# Nanobody variants against cell division protein BolA

The target is cell division protein BolA from Gammaproteobacteria. The nanobody's site spans two helical segments, a strand and nearby loops.

Target sequence: MNPQARKQAIIDKLTATLHPIYLDVIDESYQHIGHAGAKDGRSHFAINIVSPVFTDKPKVARHQFIYGALGDLMTTDIHALRIIAAKAPEE

Starting nanobody: QVQLVESGGGLVQAGGSLRLSCAASRYTDDGSTMAWFRRAPGKEREFVAAIGWGGDFTYYADSVKGRFTISRDHAKNTVSLQMNSLRPEDTAVYYCAIKKRPGILLISEYYEYWGQGTRVTVSA

Co-folded model of the target and the binder:
Amino acid sequence: MNPQARKQAIIDKLTATLHPIYLDVIDESYQHIGHAGAKDGRSHFAINIVSPVFTDKPKVARHQFIYGALGDLMTTDIHALRIIAAKAPEE
Amino acid sequence: QVQLVESGGGLVQAGGSLRLSCAASRYTDDGSTMAWFRRAPGKEREFVAAIGWGGDFTYYADSVKGRFTISRDHAKNTVSLQMNSLRPEDTAVYYCAIKKRPGILLISEYYEYWGQGTRVTVSA
Repeated sequence: MNPQARKQAIIDKLTATLHPIYLDVIDESYQHIGHAGAKDGRSHFAINIVSPVFTDKPKVARHQFIYGALGDLMTTDIHALRIIAAKAPEE
Repeated sequence: QVQLVESGGGLVQAGGSLRLSCAASRYTDDGSTMAWFRRAPGKEREFVAAIGWGGDFTYYADSVKGRFTISRDHAKNTVSLQMNSLRPEDTAVYYCAIKKRPGILLISEYYEYWGQGTRVTVSA
């Protein structure tokens, strides 16, 4: 899957399941091009998300909702995921 | 072919209340988000409120929070907007919309189905 298609798949999964009011998905894969062998076909992403689904949920549950929404992408396309923020709208 | 029909608009004095209703015909609703948007004279269309399919969330624009309540009746396939403590700034055409595809809740282009709108005028 090309890098832009991978990013869009992440956006689609998160927006379909978590109904965010704000979502930023950052491809950080270029930061690792010179470090490992070229064989790692998976990518590094960071996300910043605000969703009403997170209201009254502890941080662990919010992270689990994110991992659940991404589903198989977490094993097939995402090497590392950094959750910058996972907030409810009132926060 | 899905059709959305808004009703309940009209003229009301500031401080008054109105209840808008949106009926969806020929629509089987099993995972959509229903929302209200509005467009004031000379302004861009803006988000008002949204409600998820099983009632798993509601969300309101800051300008209406605490005054407006969105609700959904699955049996009648309708969404309603109870508008209390109305202000002249609430004057707009109000549109009902349904979002079935992935997208940001507040962005109107992700909503596939739209009604024709119902006019609300709030006099001072």

All structures and binding outcomes here are computed rather than measured. Residues are numbered sequentially along each chain, without an antibody numbering scheme, and every change is in the nanobody.

At the start, CDR2 places Phe57 against target His19 and Pro52, and Tyr59 against target Ile21, Pro52 and Pro89. In CDR3, Pro102 rests on target Asp12 and Ala16, and the Gly103 backbone hydrogen-bonds to target Thr15. Nanobody Ile104, Leu105 and Leu106 gather around target Ile21. Ile104 also touches target Pro20, whose backbone hydrogen-bonds to that of Leu105.

## 1. Positions 106 and 112

Q: How does a mutant with p.Leu106Tyr and p.Glu112Asp, both in CDR3, compare with the start?

A: It is predicted to bind more tightly and becomes the best design so far. Tyr106 lies against target Ile21 as leucine did, and neither acid at 112 makes a lasting contact. Elsewhere, nanobody Thr33 gains a hydrogen bond to target His19, Leu105 reaches the same histidine, and Phe57 reaches target Val53. Neither change can be credited alone.

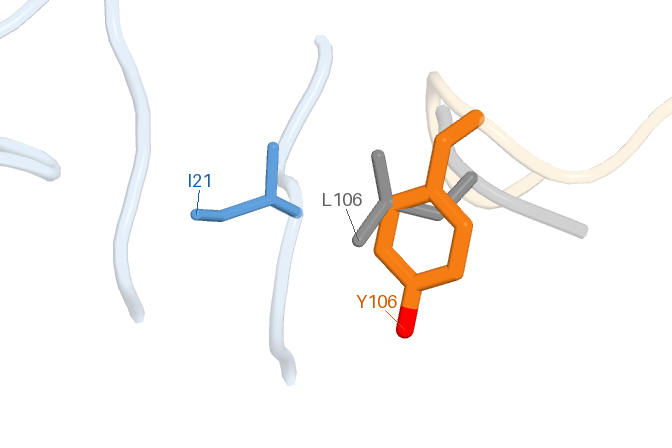
The p.Leu106Tyr change beside target Ile21, with the old side chain gray, the new one orange and the target blue. These views use one predicted model apiece and draw its polar contacts as dashes; the discussion ignores those that don't recur across predictions.

## 2. Positions 57 and 104

Q: What follows from p.Phe57His with p.Ile104Thr?

A: This mutant is a far poorer predicted binder. Phe57 covered target His19, Pro52 and Val53, while Ile104 met target Pro20, Ile21 and Tyr22. With both made more polar, no reliable pose emerges, perhaps because hydrophobic packing is lost.

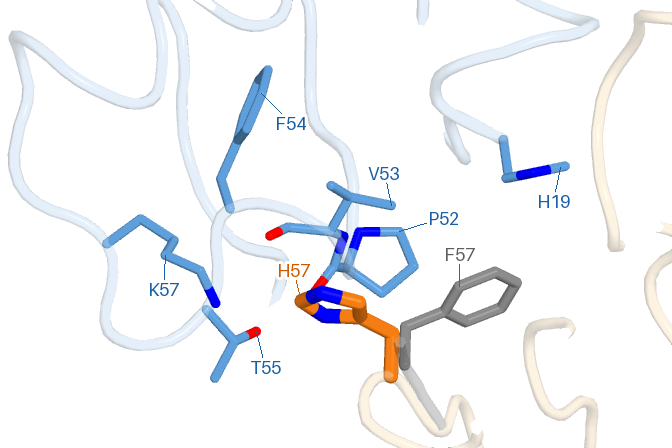
The p.Phe57His change, overlaid near target His19, Pro52 and Val53.

## 3. Position 104

Q: What does p.Ile104Arg do alone?

A: The nanobody is predicted to bind much more weakly and cannot be placed with confidence. A long, charged side chain probably suits the nonpolar surfaces of target Pro20, Ile21 and Tyr22 less well than isoleucine does.

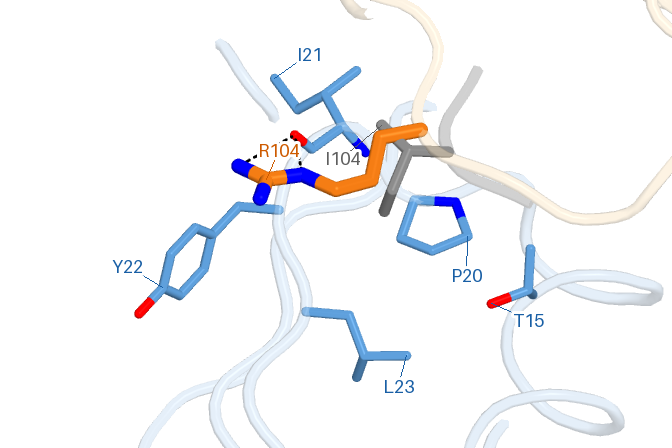
The p.Ile104Arg change with target Thr15 and Pro20 through Leu23.

## 4. Positions 33 and 104

Q: How does p.Thr33Ser in CDR1 fare alongside p.Ile104Leu?

A: The pair gives a better predicted binder, and both changes are carried forward. Leu104, an isomer that branches farther from the backbone, keeps the contacts with target Pro20, Ile21 and Tyr22. Ser33 only grazes target His19, losing threonine's hydrogen bond, but the nanobody's Gly31 backbone now bonds to that histidine. Nanobody Lys99 also gains a hydrogen bond to the target Thr15 backbone. Either change, or both, could be responsible.

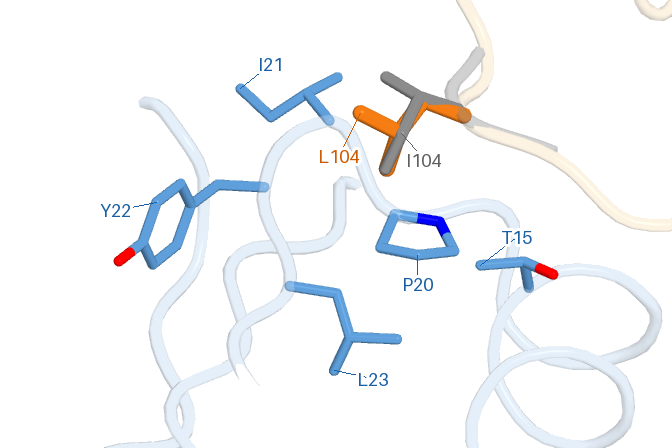
The p.Ile104Leu change with target Thr15 and Pro20 through Leu23.

## 5. Position 106

Q: What happens when p.Tyr106Leu restores the starting residue?

A: The mutant is predicted to bind more tightly and is now the best design so far. Both side chains rest on target Ile21, so an aromatic ring seems unnecessary. Nanobody Leu104 loses contact with target Ile21, and Leu105 with target Pro52. The contacts do not explain the gain.

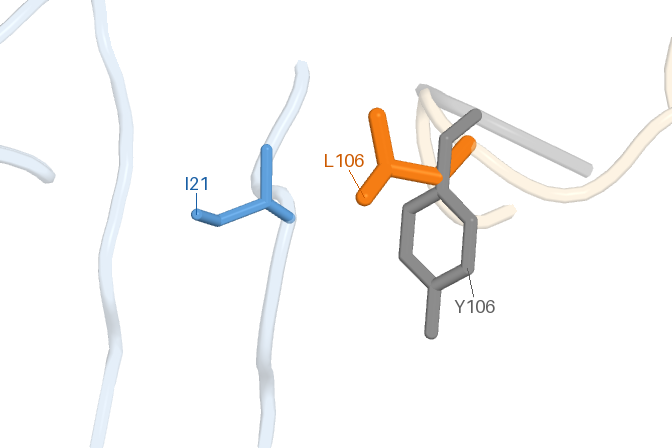
The p.Tyr106Leu change beside target Ile21.

## 6. Positions 33 and 104

Q: What comes of combining p.Ser33Thr and p.Leu104His?

A: A much poorer predicted binder results, with no dependable pose. Threonine at 33, beside target His19, was tolerated earlier. Suspicion therefore falls on the polar ring replacing leucine against target Pro20 and Tyr22, although that change is not isolated.

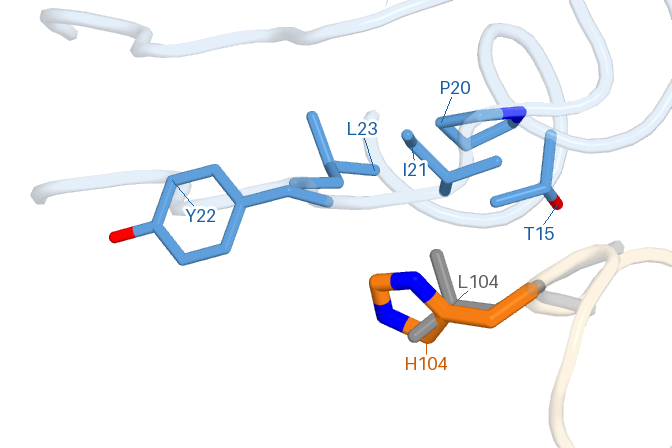
The p.Leu104His change with target Thr15 and Pro20 through Leu23.

## 7. Position 33

Q: How does p.Ser33His affect the design?

A: It is predicted to bind far more weakly. Where serine only brushed target His19, His33 both presses against it and hydrogen-bonds to it. These added contacts do not explain the loss, though fitting a bulky ring here may carry a cost.

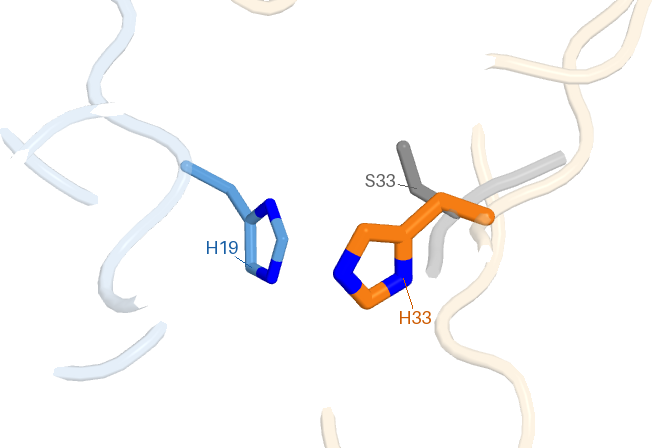
The p.Ser33His change beside target His19.

## 8. Position 57

Q: What is the effect of p.Phe57Ser?

A: The mutant is a far poorer predicted binder, and its placement is uncertain. Small, polar serine presumably cannot replace a ring spanning target His19, Pro52 and Val53, which suggests that Phe57 is an anchor.

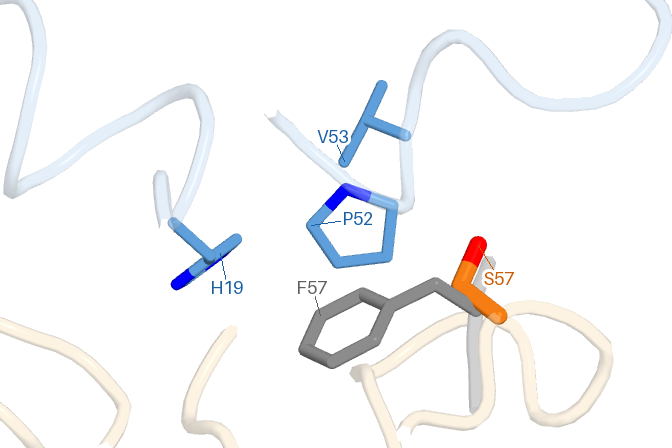
The p.Phe57Ser change, overlaid near target His19, Pro52 and Val53.

## 9. Positions 57 and 105

Q: How do p.Phe57Ile and p.Leu105Tyr perform together?

A: This nanobody is predicted to bind much more weakly and has no convincing pose. Isoleucine lacks the flat face that Phe57 offered target His19, Pro52 and Val53. Tyrosine may crowd target His19 and Ile21, disturbing the backbone bond to target Pro20. The two effects cannot be separated.

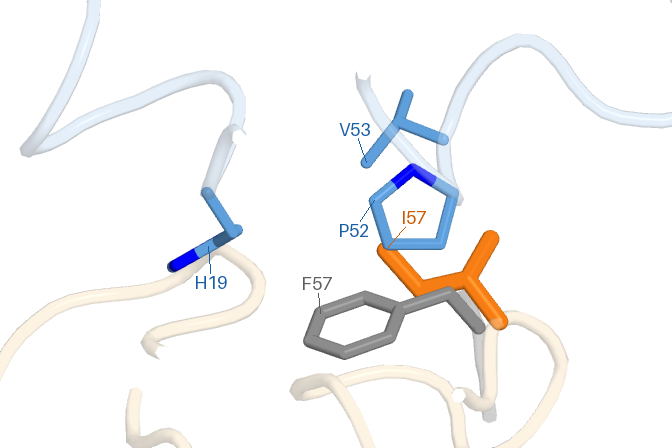
The p.Phe57Ile change, overlaid near target His19, Pro52 and Val53.

## 10. Positions 32 and 59

Q: What about p.Ser32Leu in CDR1 with p.Tyr59Trp in CDR2?

A: Together they make a much poorer predicted binder whose pose is unresolved. Ser32 scarcely reached target His19, whereas Tyr59 lay against target Ile21, Pro52 and Pro89. Both replacements are larger, and either might exceed the available room.

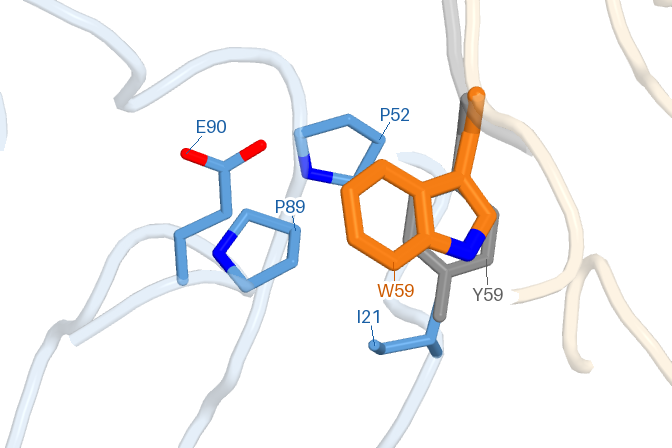
The p.Tyr59Trp change with target Ile21, Pro52, Pro89 and Glu90.

## 11. Position 104

Q: How does p.Leu104Trp compare with the best design so far?

A: It is predicted to bind far more weakly, and no trustworthy pose is found. Tryptophan is largely hydrophobic, so size and shape apparently also matter where leucine meets target Pro20 and Tyr22.

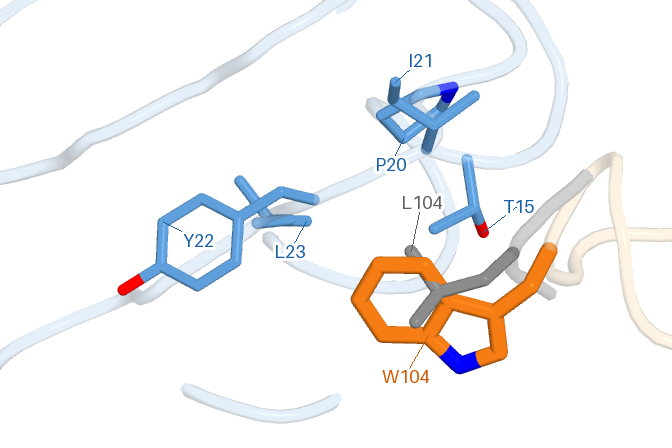
The p.Leu104Trp change with target Thr15 and Pro20 through Leu23.

## 12. Positions 103 and 104

Q: What results from the adjacent changes p.Gly103His and p.Leu104Pro?

A: The result is a far poorer predicted binder with no settled placement. Gly103 supplied a backbone hydrogen bond to target Thr15, and Leu104 covered target Pro20 and Tyr22. Removing flexible glycine, adding rigid proline, or both may reshape this stretch of CDR3.

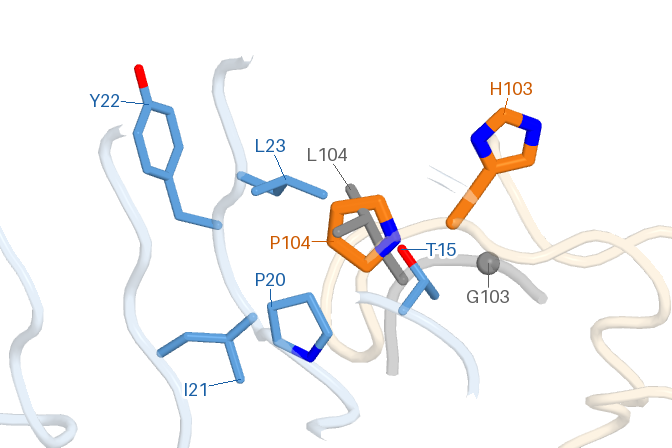
The p.Gly103His and p.Leu104Pro changes with target Thr15 and Pro20 through Leu23.

## 13. Position 104

Q: What happens with p.Leu104Asp?

A: The mutant is predicted to bind much more weakly. It adopts a different pose, in which Asp104 touches and forms a salt bridge with target Lys7. That charge pair apparently cannot make up for leaving the arrangement that held leucine against target Pro20 and Tyr22.

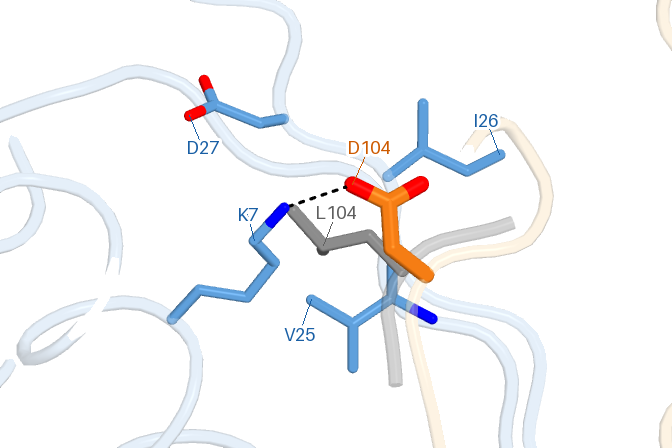
The p.Leu104Asp change, overlaid near target Lys7, Val25, Ile26 and Asp27.

## 14. Positions 30 and 104

Q: How does p.Asp30Ser in CDR1 fare with p.Leu104His?

A: This combination is a much poorer predicted binder and lacks a reliable pose. Nanobody Asp30 had no persistent target contact, while Leu104 met target Pro20 and Tyr22. His104, shared with mutant 6, is the likelier cause.

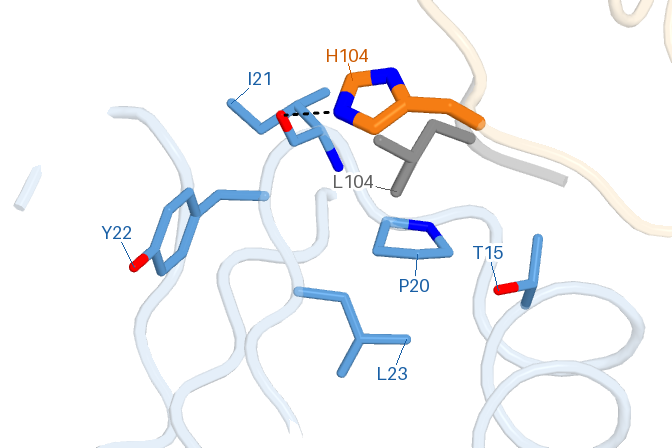
The p.Leu104His change with target Thr15 and Pro20 through Leu23.

## 15. Position 103

Q: What does p.Gly103Leu do?

A: The nanobody is predicted to bind far more weakly, and its position is uncertain. Glycine bonded to target Thr15 through its backbone. A side chain may obstruct that close approach or disfavor the loop shape it requires.

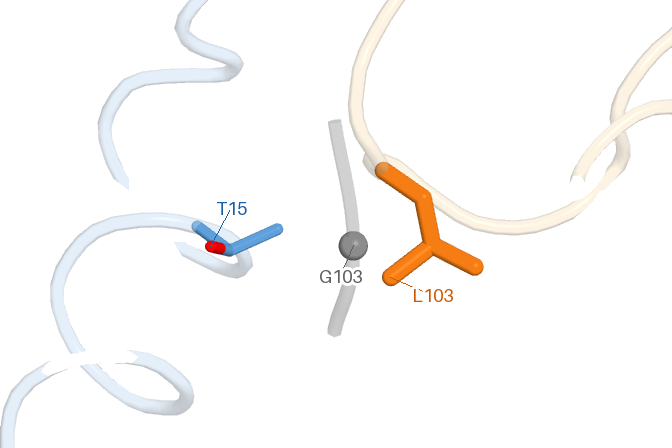
The p.Gly103Leu change beside target Thr15.

## 16. Positions 102 and 104

Q: What follows from p.Pro102Ser with p.Leu104Tyr?

A: They yield a far poorer predicted binder. Ser102 retains the contacts with target Asp12 and Ala16, but Tyr104 lies on target Thr15 and Leu23 instead of Pro20 and Tyr22. Nanobody Lys99 gains a hydrogen bond to target His19. The displaced packing may outweigh that bond, though losing proline could also contribute.

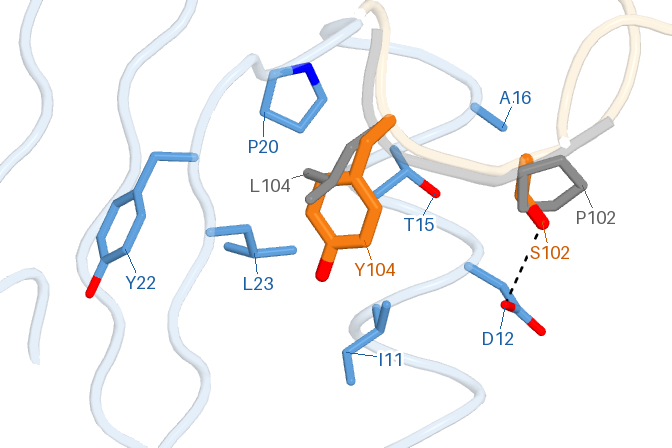
The p.Pro102Ser and p.Leu104Tyr changes with target Asp12, Thr15, Ala16, Pro20, Tyr22 and Leu23.

## 17. Position 102

Q: What is the effect of p.Pro102Phe?

A: The mutant is predicted to bind about as tightly as the best design so far, and proline stays. Phenylalanine rests on the same target residues, Asp12 and Ala16, suggesting that this helix surface accommodates extra bulk without rewarding it.

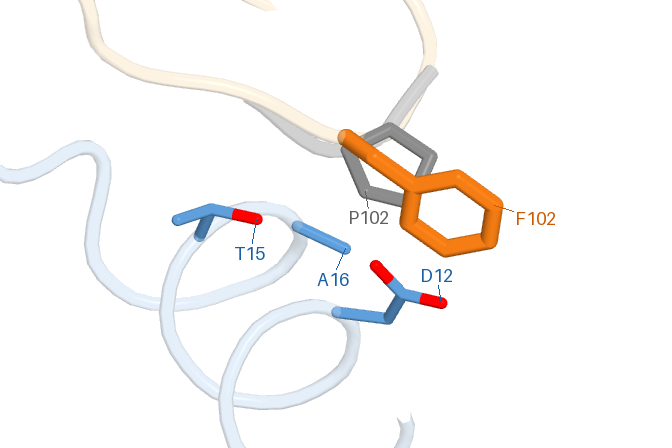
The p.Pro102Phe change with target Asp12, Thr15 and Ala16.

## 18. Position 55

Q: How does p.Gly55Asp in CDR2 fare?

A: It gives a poorer predicted binder. Glycine made no consistent target contact, whereas Asp55 hydrogen-bonds to target His19, as nanobody Ser33 now does too. The new bonds do not explain the decline, which might reflect loop strain or the cost of stripping water from a charge.

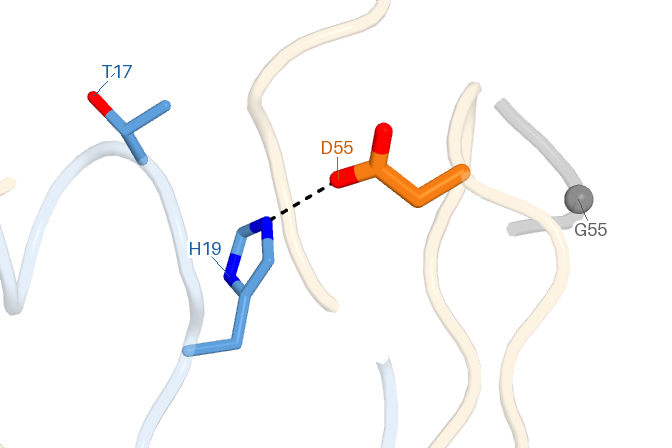
The p.Gly55Asp change, overlaid near target Thr17 and His19.

## The overall best design

Mutant 5 ranks highest and is predicted to bind far more tightly than the start, with a confidently modelled interface. It carries p.Thr33Ser, p.Ile104Leu and p.Glu112Asp, and position 106 is leucine again.

Final nanobody: QVQLVESGGGLVQAGGSLRLSCAASRYTDDGSSMAWFRRAPGKEREFVAAIGWGGDFTYYADSVKGRFTISRDHAKNTVSLQMNSLRPEDTAVYYCAIKKRPGLLLISEYYDYWGQGTRVTVSA

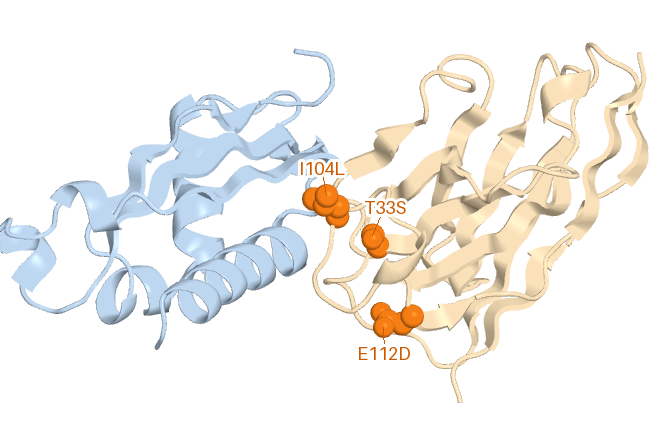
The whole final complex, with the target pale blue, the nanobody pale orange and side chains that differ from the start as orange spheres.

## What BolA wants from a binder

The predictions favor medium-sized aliphatic side chains in CDR3: Leu104 on target Pro20 and Tyr22, Leu105 on target His19 and Ile21, and Leu106 on target Ile21. In CDR2 they favor keeping aromatic Phe57 over target His19, Pro52 and Val53 and, less certainly, Tyr59 over target Ile21, Pro52 and Pro89.

The favored hydrogen bonds all involve backbone atoms, linking nanobody Gly31 to target His19, Lys99 and Gly103 to target Thr15, and Leu105 to target Pro20. Nanobody position 103 appears to need glycine and 33 a small side chain, while 102 accepts proline or phenylalanine.

The predictions argue against charged or bulky aromatic residues at nanobody position 104, and probably polar ones too, and against removing the ring at 57. They also disfavor histidine at 33 and aspartate at 55, even though each adds a hydrogen bond to target His19.